Mutating a minibinder against a Chloroflexota PH domain-containing protein

The target is a PH domain-containing protein from Chloroflexota, and the sequence used here may be just one domain of it: MNIVTRTTRASTLETLNENLKSAMRTHATTYGLGDSETSILMCCETISISRKHRLFGGIKTTLSAVYVTPKWLVWADSTGPRDASAGSAQLRHIDIRDYRTTASYAISPDQGLNITGRYTDRNRTGMTFIVLSSEPDGIKFRQILKEALGKAAK

The binder is a helical minibinder of 81 residues, which starts as: MMSKEKILKILRELLFALRLDDRFFNKKDEIMEGLKRLKRKNKLSDEVKNSFDSVIEAIDKSDKESAEKALEYLIKVMEKE

Predicted starting complex, target first:
């Protein structure tokens, strides 16, 4: 019986959690995203709070982040107390779908986007879920992302 | 109570995600609880219920190959009811 609360707010790379920031920067260097960090259209951080997990109940907090540039979508998730992982994709290589429109929503309700397409760290089609709440900043990020996707598809 | 066609749509989309989403197991607890609810709240044969349990067990173990095989089998059994 987990209750998960997700709060999404606009942020900057400078103000993100240090583990998320470090993972994103390392990823951008490793995969050659160029000047992605200087052309960010919007960045969001999401704080997720879980209650009463099956082991040693209590409150668990996890962090995730996403930013979009004219060319790139870049994301990161906390993977432990001091660790995070990051990923990215060129906008022209992906499609997005609001998770609420998926059949999986019926069995695992959540707030965010399914991103399907080719990612920078692999050469096959993948899918990932980006946590993004329905708060004003989450809605604005969706709008900015959709506009950027349309421009990049040209 | 949900129609068979809606249950099958959920299972097929879940299989699609399992195959393509490297982060699928980050949500395994939620997916397992959802599958348990789906099993409990619908009229299902014993074979279908057992197949649900096999999928849930494979997901709990984060075993992608086993989960794919179990989910494929569950879909086939559901299609024949």
């Amino acid at each position: 019986m987990n209750i998960v609360t997700r709060t999404t707010r606009a942020s900057t790379l400078e103000t993100l959690n240090e583990n998320l920031k470090s993972a994103m920067r390392t990823h951008a260097t490793t995969y050659g995203l160029g000047d992605s960090e200087t052309s960010i259209l919007m960045c969001c951080e999401t704080i997720s709070i879980s209650r009463k997990h099956r082991l040693f109940g209590g409150i668990k907090t996890t962090l995730s982040a996403v930013y979009v540039t004219p060319k790139w979508l870049v994301w990161a998730d906390s993977t432990g107390p001091r660790d995070a992982s990051a990923g990215s994709a060129q906008l022209r290589h992906i499609d997005i779908r609001d998770y609420r429109t998926t059949a999986s929503y019926a069995i695992s309700p959540d707030q965010g986007l399914n991103i399907t397409g080719r990612y920078t760290d692999r050469n096959r089609t993948g899918m990932t879920f980006i946590v993004l709440s329905s708060e004003p900043d989450g809605i604005k990020f969706r709008q900015i992302l959709k506009e950027a996707l349309g421009k990049a598809a040209k | 109570m949900m129609s068979k066609e809606k249950i099958l749509k959920i299972l097929r989309e879940l299989l699609f995600a399992l195959r393509l989403d490297d982060r699928f197991f980050n949500k395994k607890d939620e997916i397992m609880e959802g599958l348990k609810r789906l099993k409990r709240k619908n009229k299902l044969s014993d074979e279908v219920k057992n197949s649900f349990d096999s999928v849930i067990e494979a997901i709990d173990k984060s075993d992608k190959e086993s989960a794919e095989k179990a989910l494929e089998y569950l879909i086939k059994v559901m299609e024949k009811e």

The site on the target includes a helical stretch around Ala103 to Ile107, the strand from Gly126 to Phe129, and neighboring strands and loops. All structures and binding effects here are computed from modelled interfaces, not measured. Each trial mutates the binder and is compared with the parent sequence, meaning the best design up to that point.

1. What does Glu13→Gln + Asp22→Ala do, in helix 1 and the loop after it? The pair is predicted to be damaging. In the parent sequence, Glu13 forms a salt bridge with target Arg97, and Asp22 pairs with target Arg122 and Arg124. The variant has no reliable pose. Removing acids that face arginines is a plausible cause, though either mutation could be responsible.

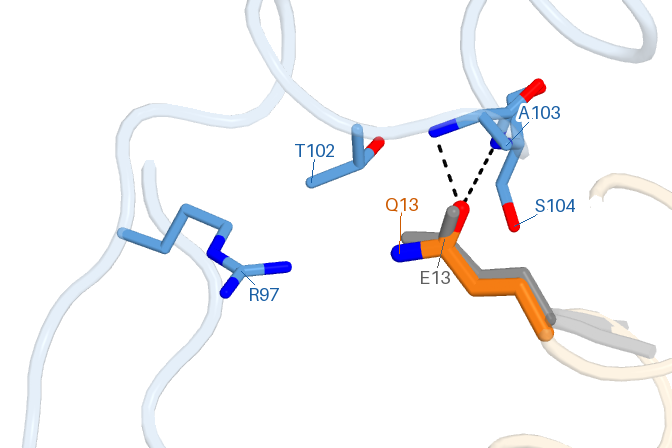
Glu13→Gln near target Arg97, Ala103 and Ser104, with the old side chain gray, the new one orange and target residues blue. In every panel, a dashed line is a polar contact in that particular model; the text counts only contacts that most of the models share.

2. How does Glu13→Asp + Phe52→Ile fare? It is predicted to be tolerated, and the parent sequence stays. The shorter Asp13 loses the bridge to target Arg97 but still hydrogen-bonds to the backbone of target Ala103, suggesting that this bridge is dispensable. Position 52, in helix 3, makes no lasting target contact with either side chain.

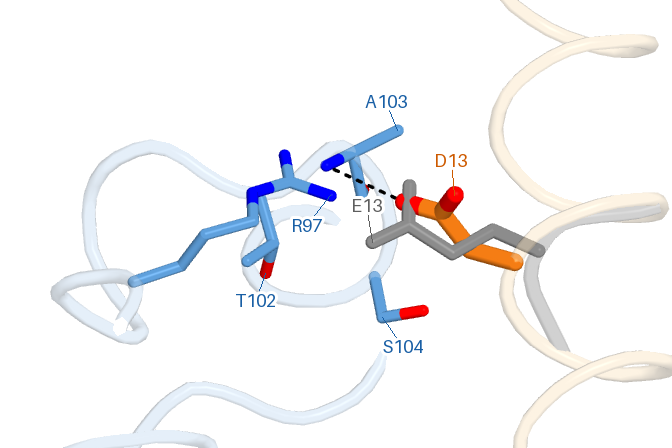
Glu13→Asp beside target Arg97, Thr102, Ala103 and Ser104.

3. What follows from Phe16→Tyr + Asp60→Asn? Predicted binding is essentially unchanged, so neither mutation is kept. Both aromatic rings at position 16, in helix 1, rest against target Met127, and the added hydroxyl seems to matter little. Position 60, in helix 3, stays out of the interface.

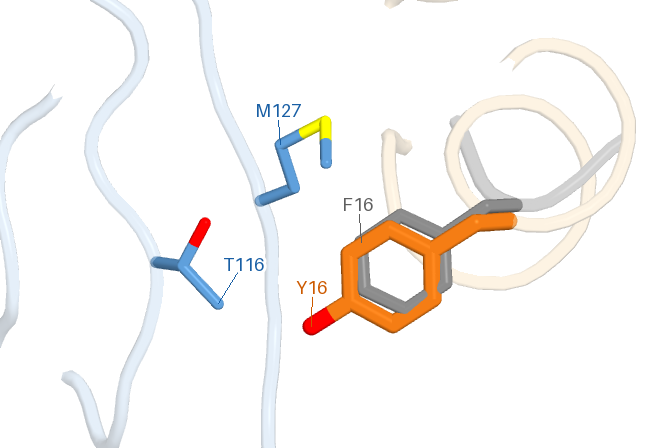
Phe16→Tyr with target Thr116 and Met127.

4. What is the effect of Arg23→Lys in the loop + Glu30→Gln + Glu33→Asp in helix 2? The set is predicted to stabilize the complex and becomes the parent sequence. Where Glu30 only grazed the target, Gln30 hydrogen-bonds to target Ser108, and binder Glu13 gains hydrogen bonds to target Ser104. These may outweigh the loss of position 23's salt bridge to target Asp77 and of binder Leu14's packing on target Ile107. Position 33 has no steady contact, and no single mutation can be credited.

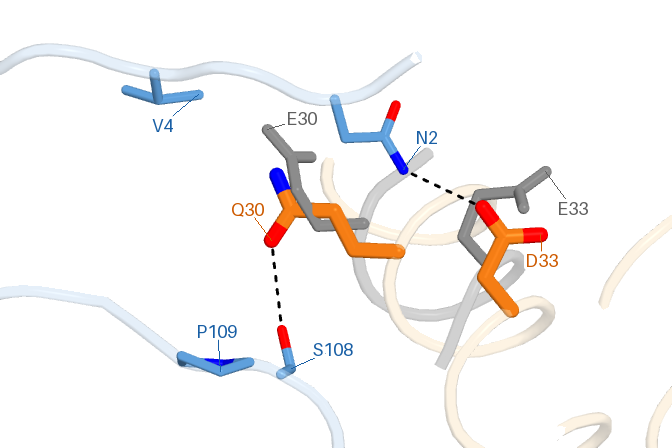
Glu30→Gln + Glu33→Asp with target Asn2, Val4, Ser108 and Pro109.

5. What happens with Asp21→Val + Asp33→His? Predicted binding is much weaker, and the variant cannot be placed on the target with confidence. Loop residue Asp21 lies against target Met127 in the parent sequence, while Asp33 has no regular partner. A branched valine may distort the loop, but the histidine cannot be excluded as the cause.

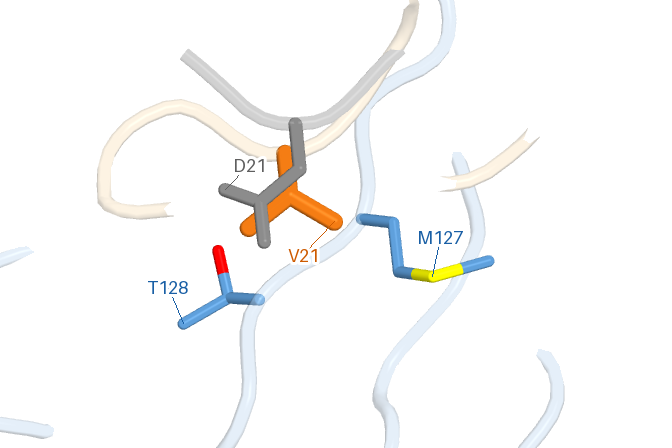
Asp21→Val near target Met127 and Thr128.

6. How does the complex respond to Asp21→Glu + Lys27→Phe? The pair is predicted to diminish binding. Glu21 adds hydrogen bonds to the backbone of target Thr128 and Phe129. Phe27, in helix 2, still packs against target Phe129 but cannot keep the lysine's salt bridge to target Asp110, and binder Asp22 loses target Arg124. The lost charge pairs may cost more than the new contacts return.

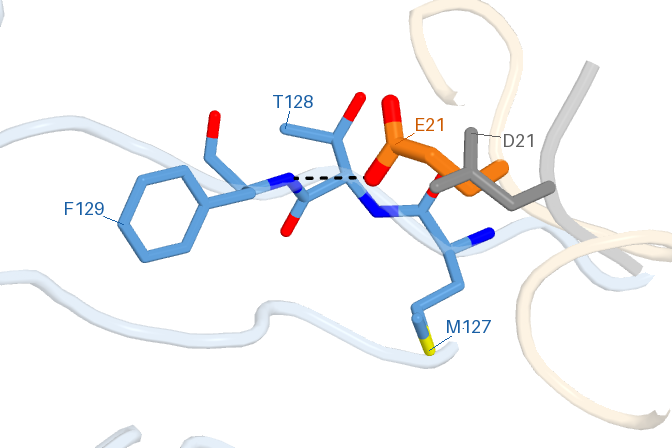
Asp21→Glu alongside target Met127, Thr128 and Phe129.

7. What about Glu13→Asp + Leu20→Met, both in helix 1? They are predicted to be tolerated, without displacing the parent sequence. Asp13 keeps hydrogen bonds to the backbone of target Ala103 and Ser104, so a shorter acid again seems adequate. Met20 sits closer than the leucine did, packing on target Thr125 and making a main-chain hydrogen bond with target Met127, for no net gain.

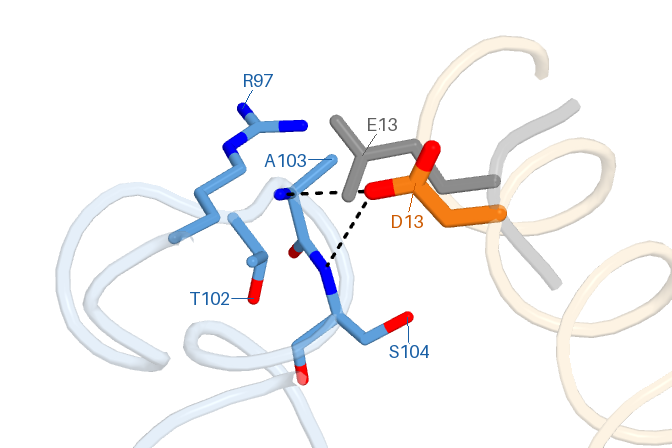
Glu13→Asp facing target Arg97, Thr102, Ala103 and Ser104.

8. What comes of Lys9→Trp + Lys27→Tyr? They are predicted to destabilize the complex. Trp9, in helix 1, extends the lysine's contact with target Ala103 to Thr102. Tyr27 retains the packing against target Phe129 but gives up the bridge to target Asp110. The parallel with trial 6 suggests that position 27 prefers a positive charge, although neither aromatic is tested alone.

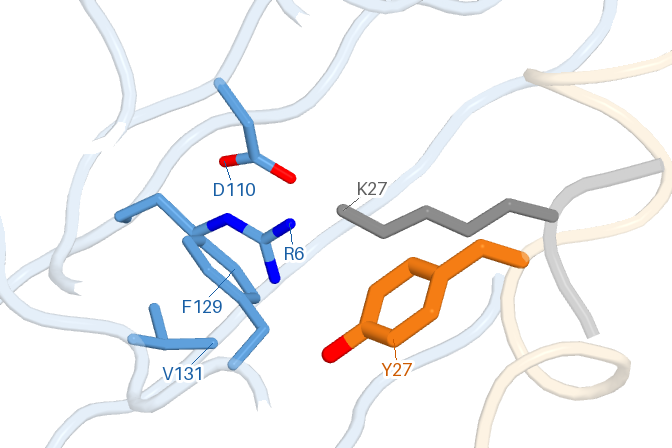
Lys27→Tyr among target Arg6, Asp110, Phe129 and Val131.

9. Where does Lys9→Gln + Ile10→Phe + Lys23→Ile lead? It is predicted to be highly damaging, and no dependable pose emerges. In the parent sequence, Ile10 of helix 1 fits against target Ala103 and Ile107, Lys9 meets target Ala103, and Lys23 brushes target Asp77. A phenyl ring may be too bulky at position 10, but the three effects cannot be separated.

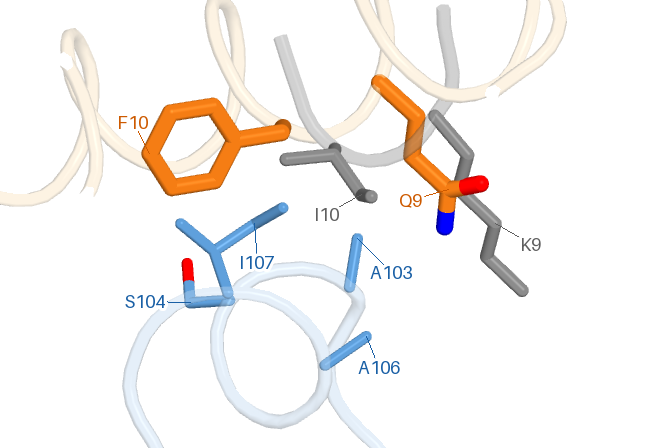
Ile10→Phe + Lys9→Gln by target Ala103, Ser104, Ala106 and Ile107.

10. How does Ala17→Asn in helix 1 + Ile31→Leu in helix 2 compare? Predicted binding is stronger, and both mutations are carried forward. Asn17 packs against target Met127, as the alanine did. Leu31 just reaches target Ser108, where the isoleucine had no steady contact, and binder Leu35 now settles on target Ile107. A better seating of helix 2 may explain the gain, but the contact changes are modest.

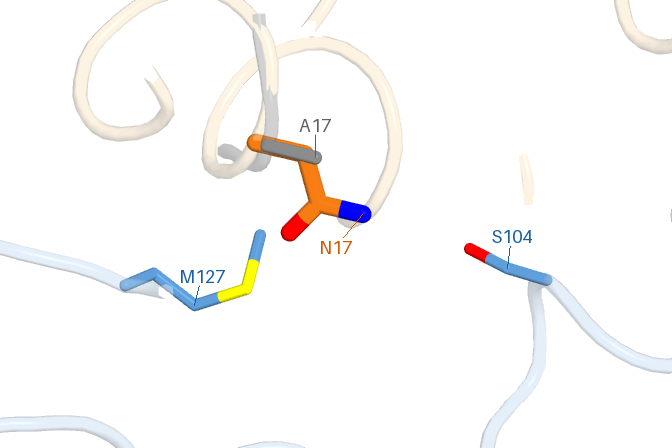
Ala17→Asn with target Ser104 and Met127.

11. What does Lys27→Arg + Glu47→Lys do? The pair is predicted to be neutral and is not adopted. Lys27 only skims target Phe129 in this parent sequence, whereas Arg27 packs against target Tyr99 and Phe129. Unlike the aromatics, arginine keeps the positive charge, which may be why it is accepted. Position 47, in helix 3, has no target partner.

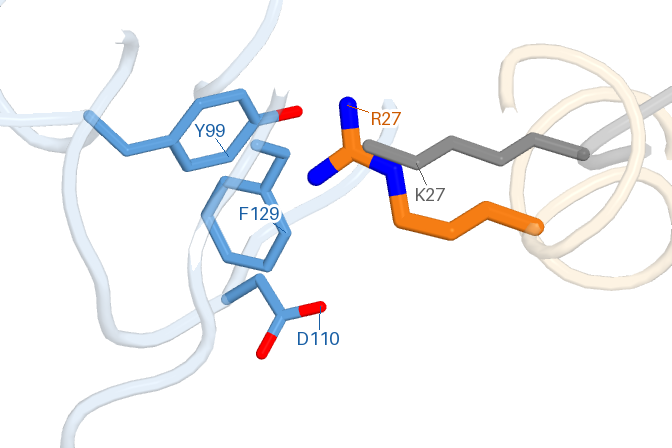
Lys27→Arg near target Tyr99, Asp110 and Phe129.

12. What is the result of Ile10→Leu + Asp22→Glu? These mutations are predicted to diminish binding. Leu10 touches the same target residues as the isoleucine, Ala103 and Ile107. Glu22 keeps the salt bridge to target Arg122 but loses the one to Arg124. The loop may need the shorter acid, though leucine's different shape could also contribute.

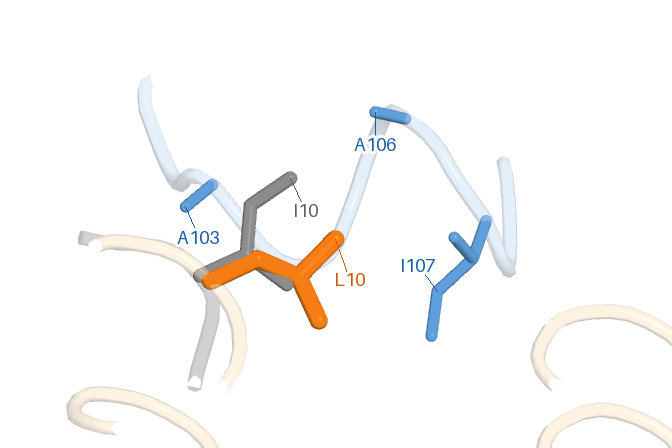
Ile10→Leu against target Ala103, Ala106 and Ile107.

13. How does Asn42→Asp + Glu68→Ile + Glu81→Ser turn out? Predicted binding stays about level, and the parent sequence is retained. Position 42 is in a loop, 68 in helix 4 and 81 at the chain's end. None engages the target steadily before or after, which fits the lack of effect.

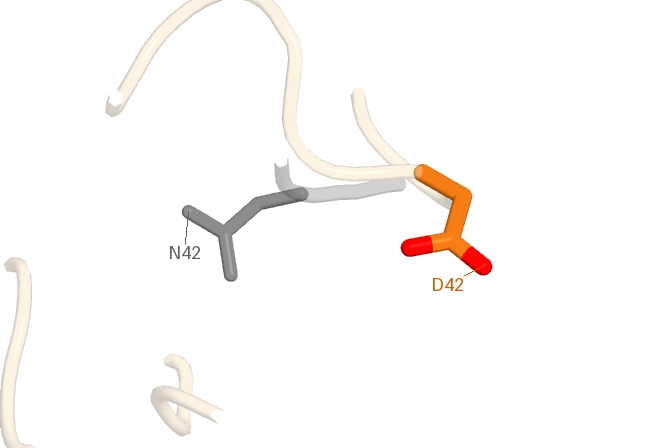
Asn42→Asp, with the old binder laid onto the new pose and no target residue close enough to draw.

14. What happens under Glu13→Thr + Leu20→Phe + Gly34→Val? The set is predicted to destabilize the complex. Thr13 packs on target Ala103 and Ile107 but lacks the glutamate's hydrogen bond to the Ala103 backbone. Phe20 makes a main-chain hydrogen bond with target Met127. Val34, in helix 2, presses on target Ile107, while binder Leu35 and Arg37 lose their hold on that residue. The valine may crowd out its neighbors, adding to the loss at position 13.

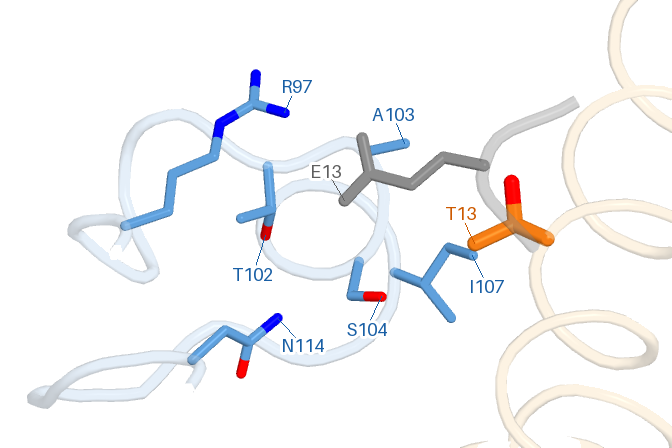
Glu13→Thr with target Arg97, Ala103, Ser104 and Ile107.

15. What does Ile10→Glu + Asp22→Glu + Leu38→Tyr bring? Predicted binding is far weaker, with no trustworthy pose. In the parent sequence, Ile10 and helix 2's Leu38 both lie against target Ile107, and Asp22 bridges to target Arg122 and Arg124. Burying a charge against a nonpolar patch is usually costly, so Glu10 is a likely culprit, but the bulky tyrosine and longer loop acid may share the blame.

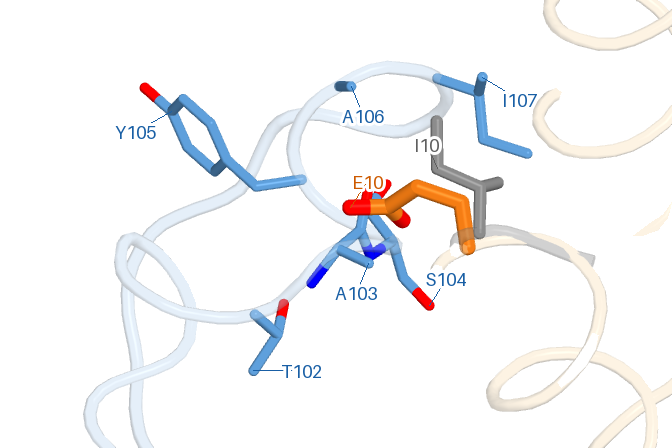
Ile10→Glu near target Ala103, Ala106 and Ile107, with the variant laid onto the earlier design's pose.

16. How does Lys9→Asp + Ala67→Leu perform? The pair is predicted to boost binding greatly and gives the new parent sequence. Asp9 makes only glancing contact with target Ala103, on which the lysine packed, and position 67, in helix 4, has no steady target contact. Binder Lys27 also comes near the like-charged target Arg6. The contacts do not explain the gain; altered overall charge or firmer packing within the binder are only possibilities.

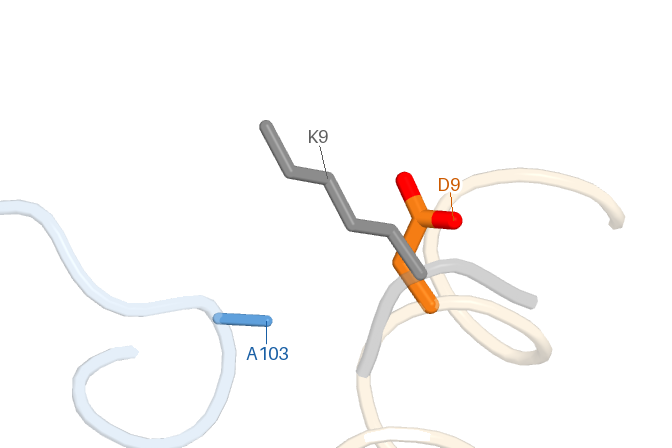
Lys9→Asp next to target Ala103.

17. What is the outcome of Asp21→Gln + Asp22→Glu? The pair is predicted to be damaging. Gln21 still lies against target Met127 and Glu22 still bridges to target Arg122, so the contacts offer no explanation. Together with the earlier replacements at these positions, the result suggests that short aspartates suit the loop's shape.

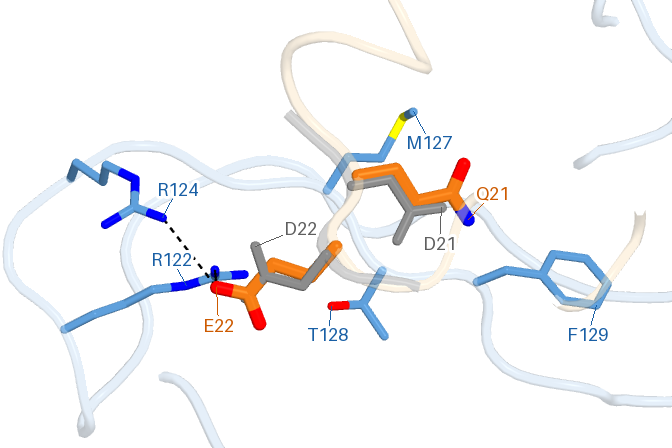
Asp22→Glu + Asp21→Gln with target Arg122, Arg124, Met127 and Thr128.

18. What follows from Asp9→Glu + Glu13→Ala + Leu38→Asn? Predicted binding is weaker. Ala13 cannot make the glutamate's salt bridge to target Arg97 or its hydrogen bonds to target Ala103 and Ser104, which is probably the main cost. Glu9 packs on target Ala103 as binder Ile10 loses that contact. Asn38, like the leucine here, hardly reaches target Ile107.

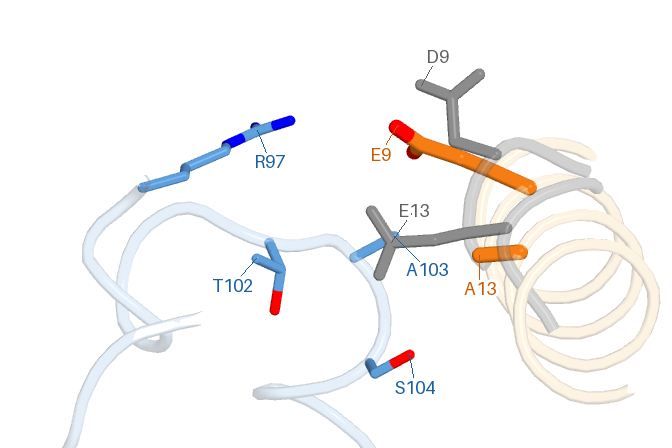
Glu13→Ala + Asp9→Glu near target Arg97, Thr102, Ala103 and Ser104.

The best design overall is the one from trial 16, which carries Lys9→Asp + Ala17→Asn + Arg23→Lys + Glu30→Gln + Ile31→Leu + Glu33→Asp + Ala67→Leu. Its interface is confidently modelled, and its predicted binding is far stronger than that of the starting design. Its sequence is: MMSKEKILDILRELLFNLRLDDKFFNKKDQLMDGLKRLKRKNKLSDEVKNSFDSVIEAIDKSDKESLEKALEYLIKVMEKE

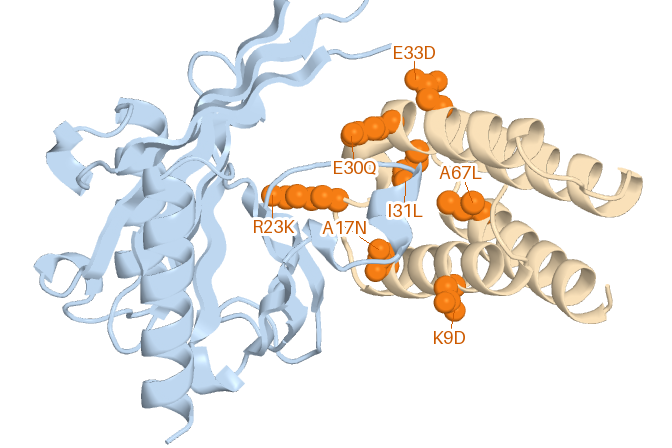
The whole final complex, with the target pale blue, the binder pale orange and side chains that differ from the start as orange spheres.

What does this target want from a binder? Since mutations always come in groups, each preference is an inference. At the target's helix, the predictions favor nonpolar cover for Ala103 and Ile107, supplied by binder Ile10 and Leu35, with binder Arg37 bonding to the Ile107 backbone. They favor an acid at binder position 13, glutamate or aspartate, able to hydrogen-bond around target Ala103 and Ser104.

Along the target's strand, the favored arrangement has binder Asn17 and Asp21 against Met127, binder Leu20 pairing with its main chain, and binder Asp22 facing target Arg122. Binder Lys23 and Lys27 supply positive charges for target Asp77 and Asp110, with arginine tolerated at 27, and binder Gln30 offers an amide to target Ser108. Binder Asp9 and Leu67 accompany the largest predicted gain, for reasons that remain unclear.

The predictions argue against replacing binder Ile10, removing the acid at 13, exchanging either aspartate at 21 or 22, and putting an aromatic at 27. They also suggest caution with added bulk at binder positions 34 and 38, beside target Ile107.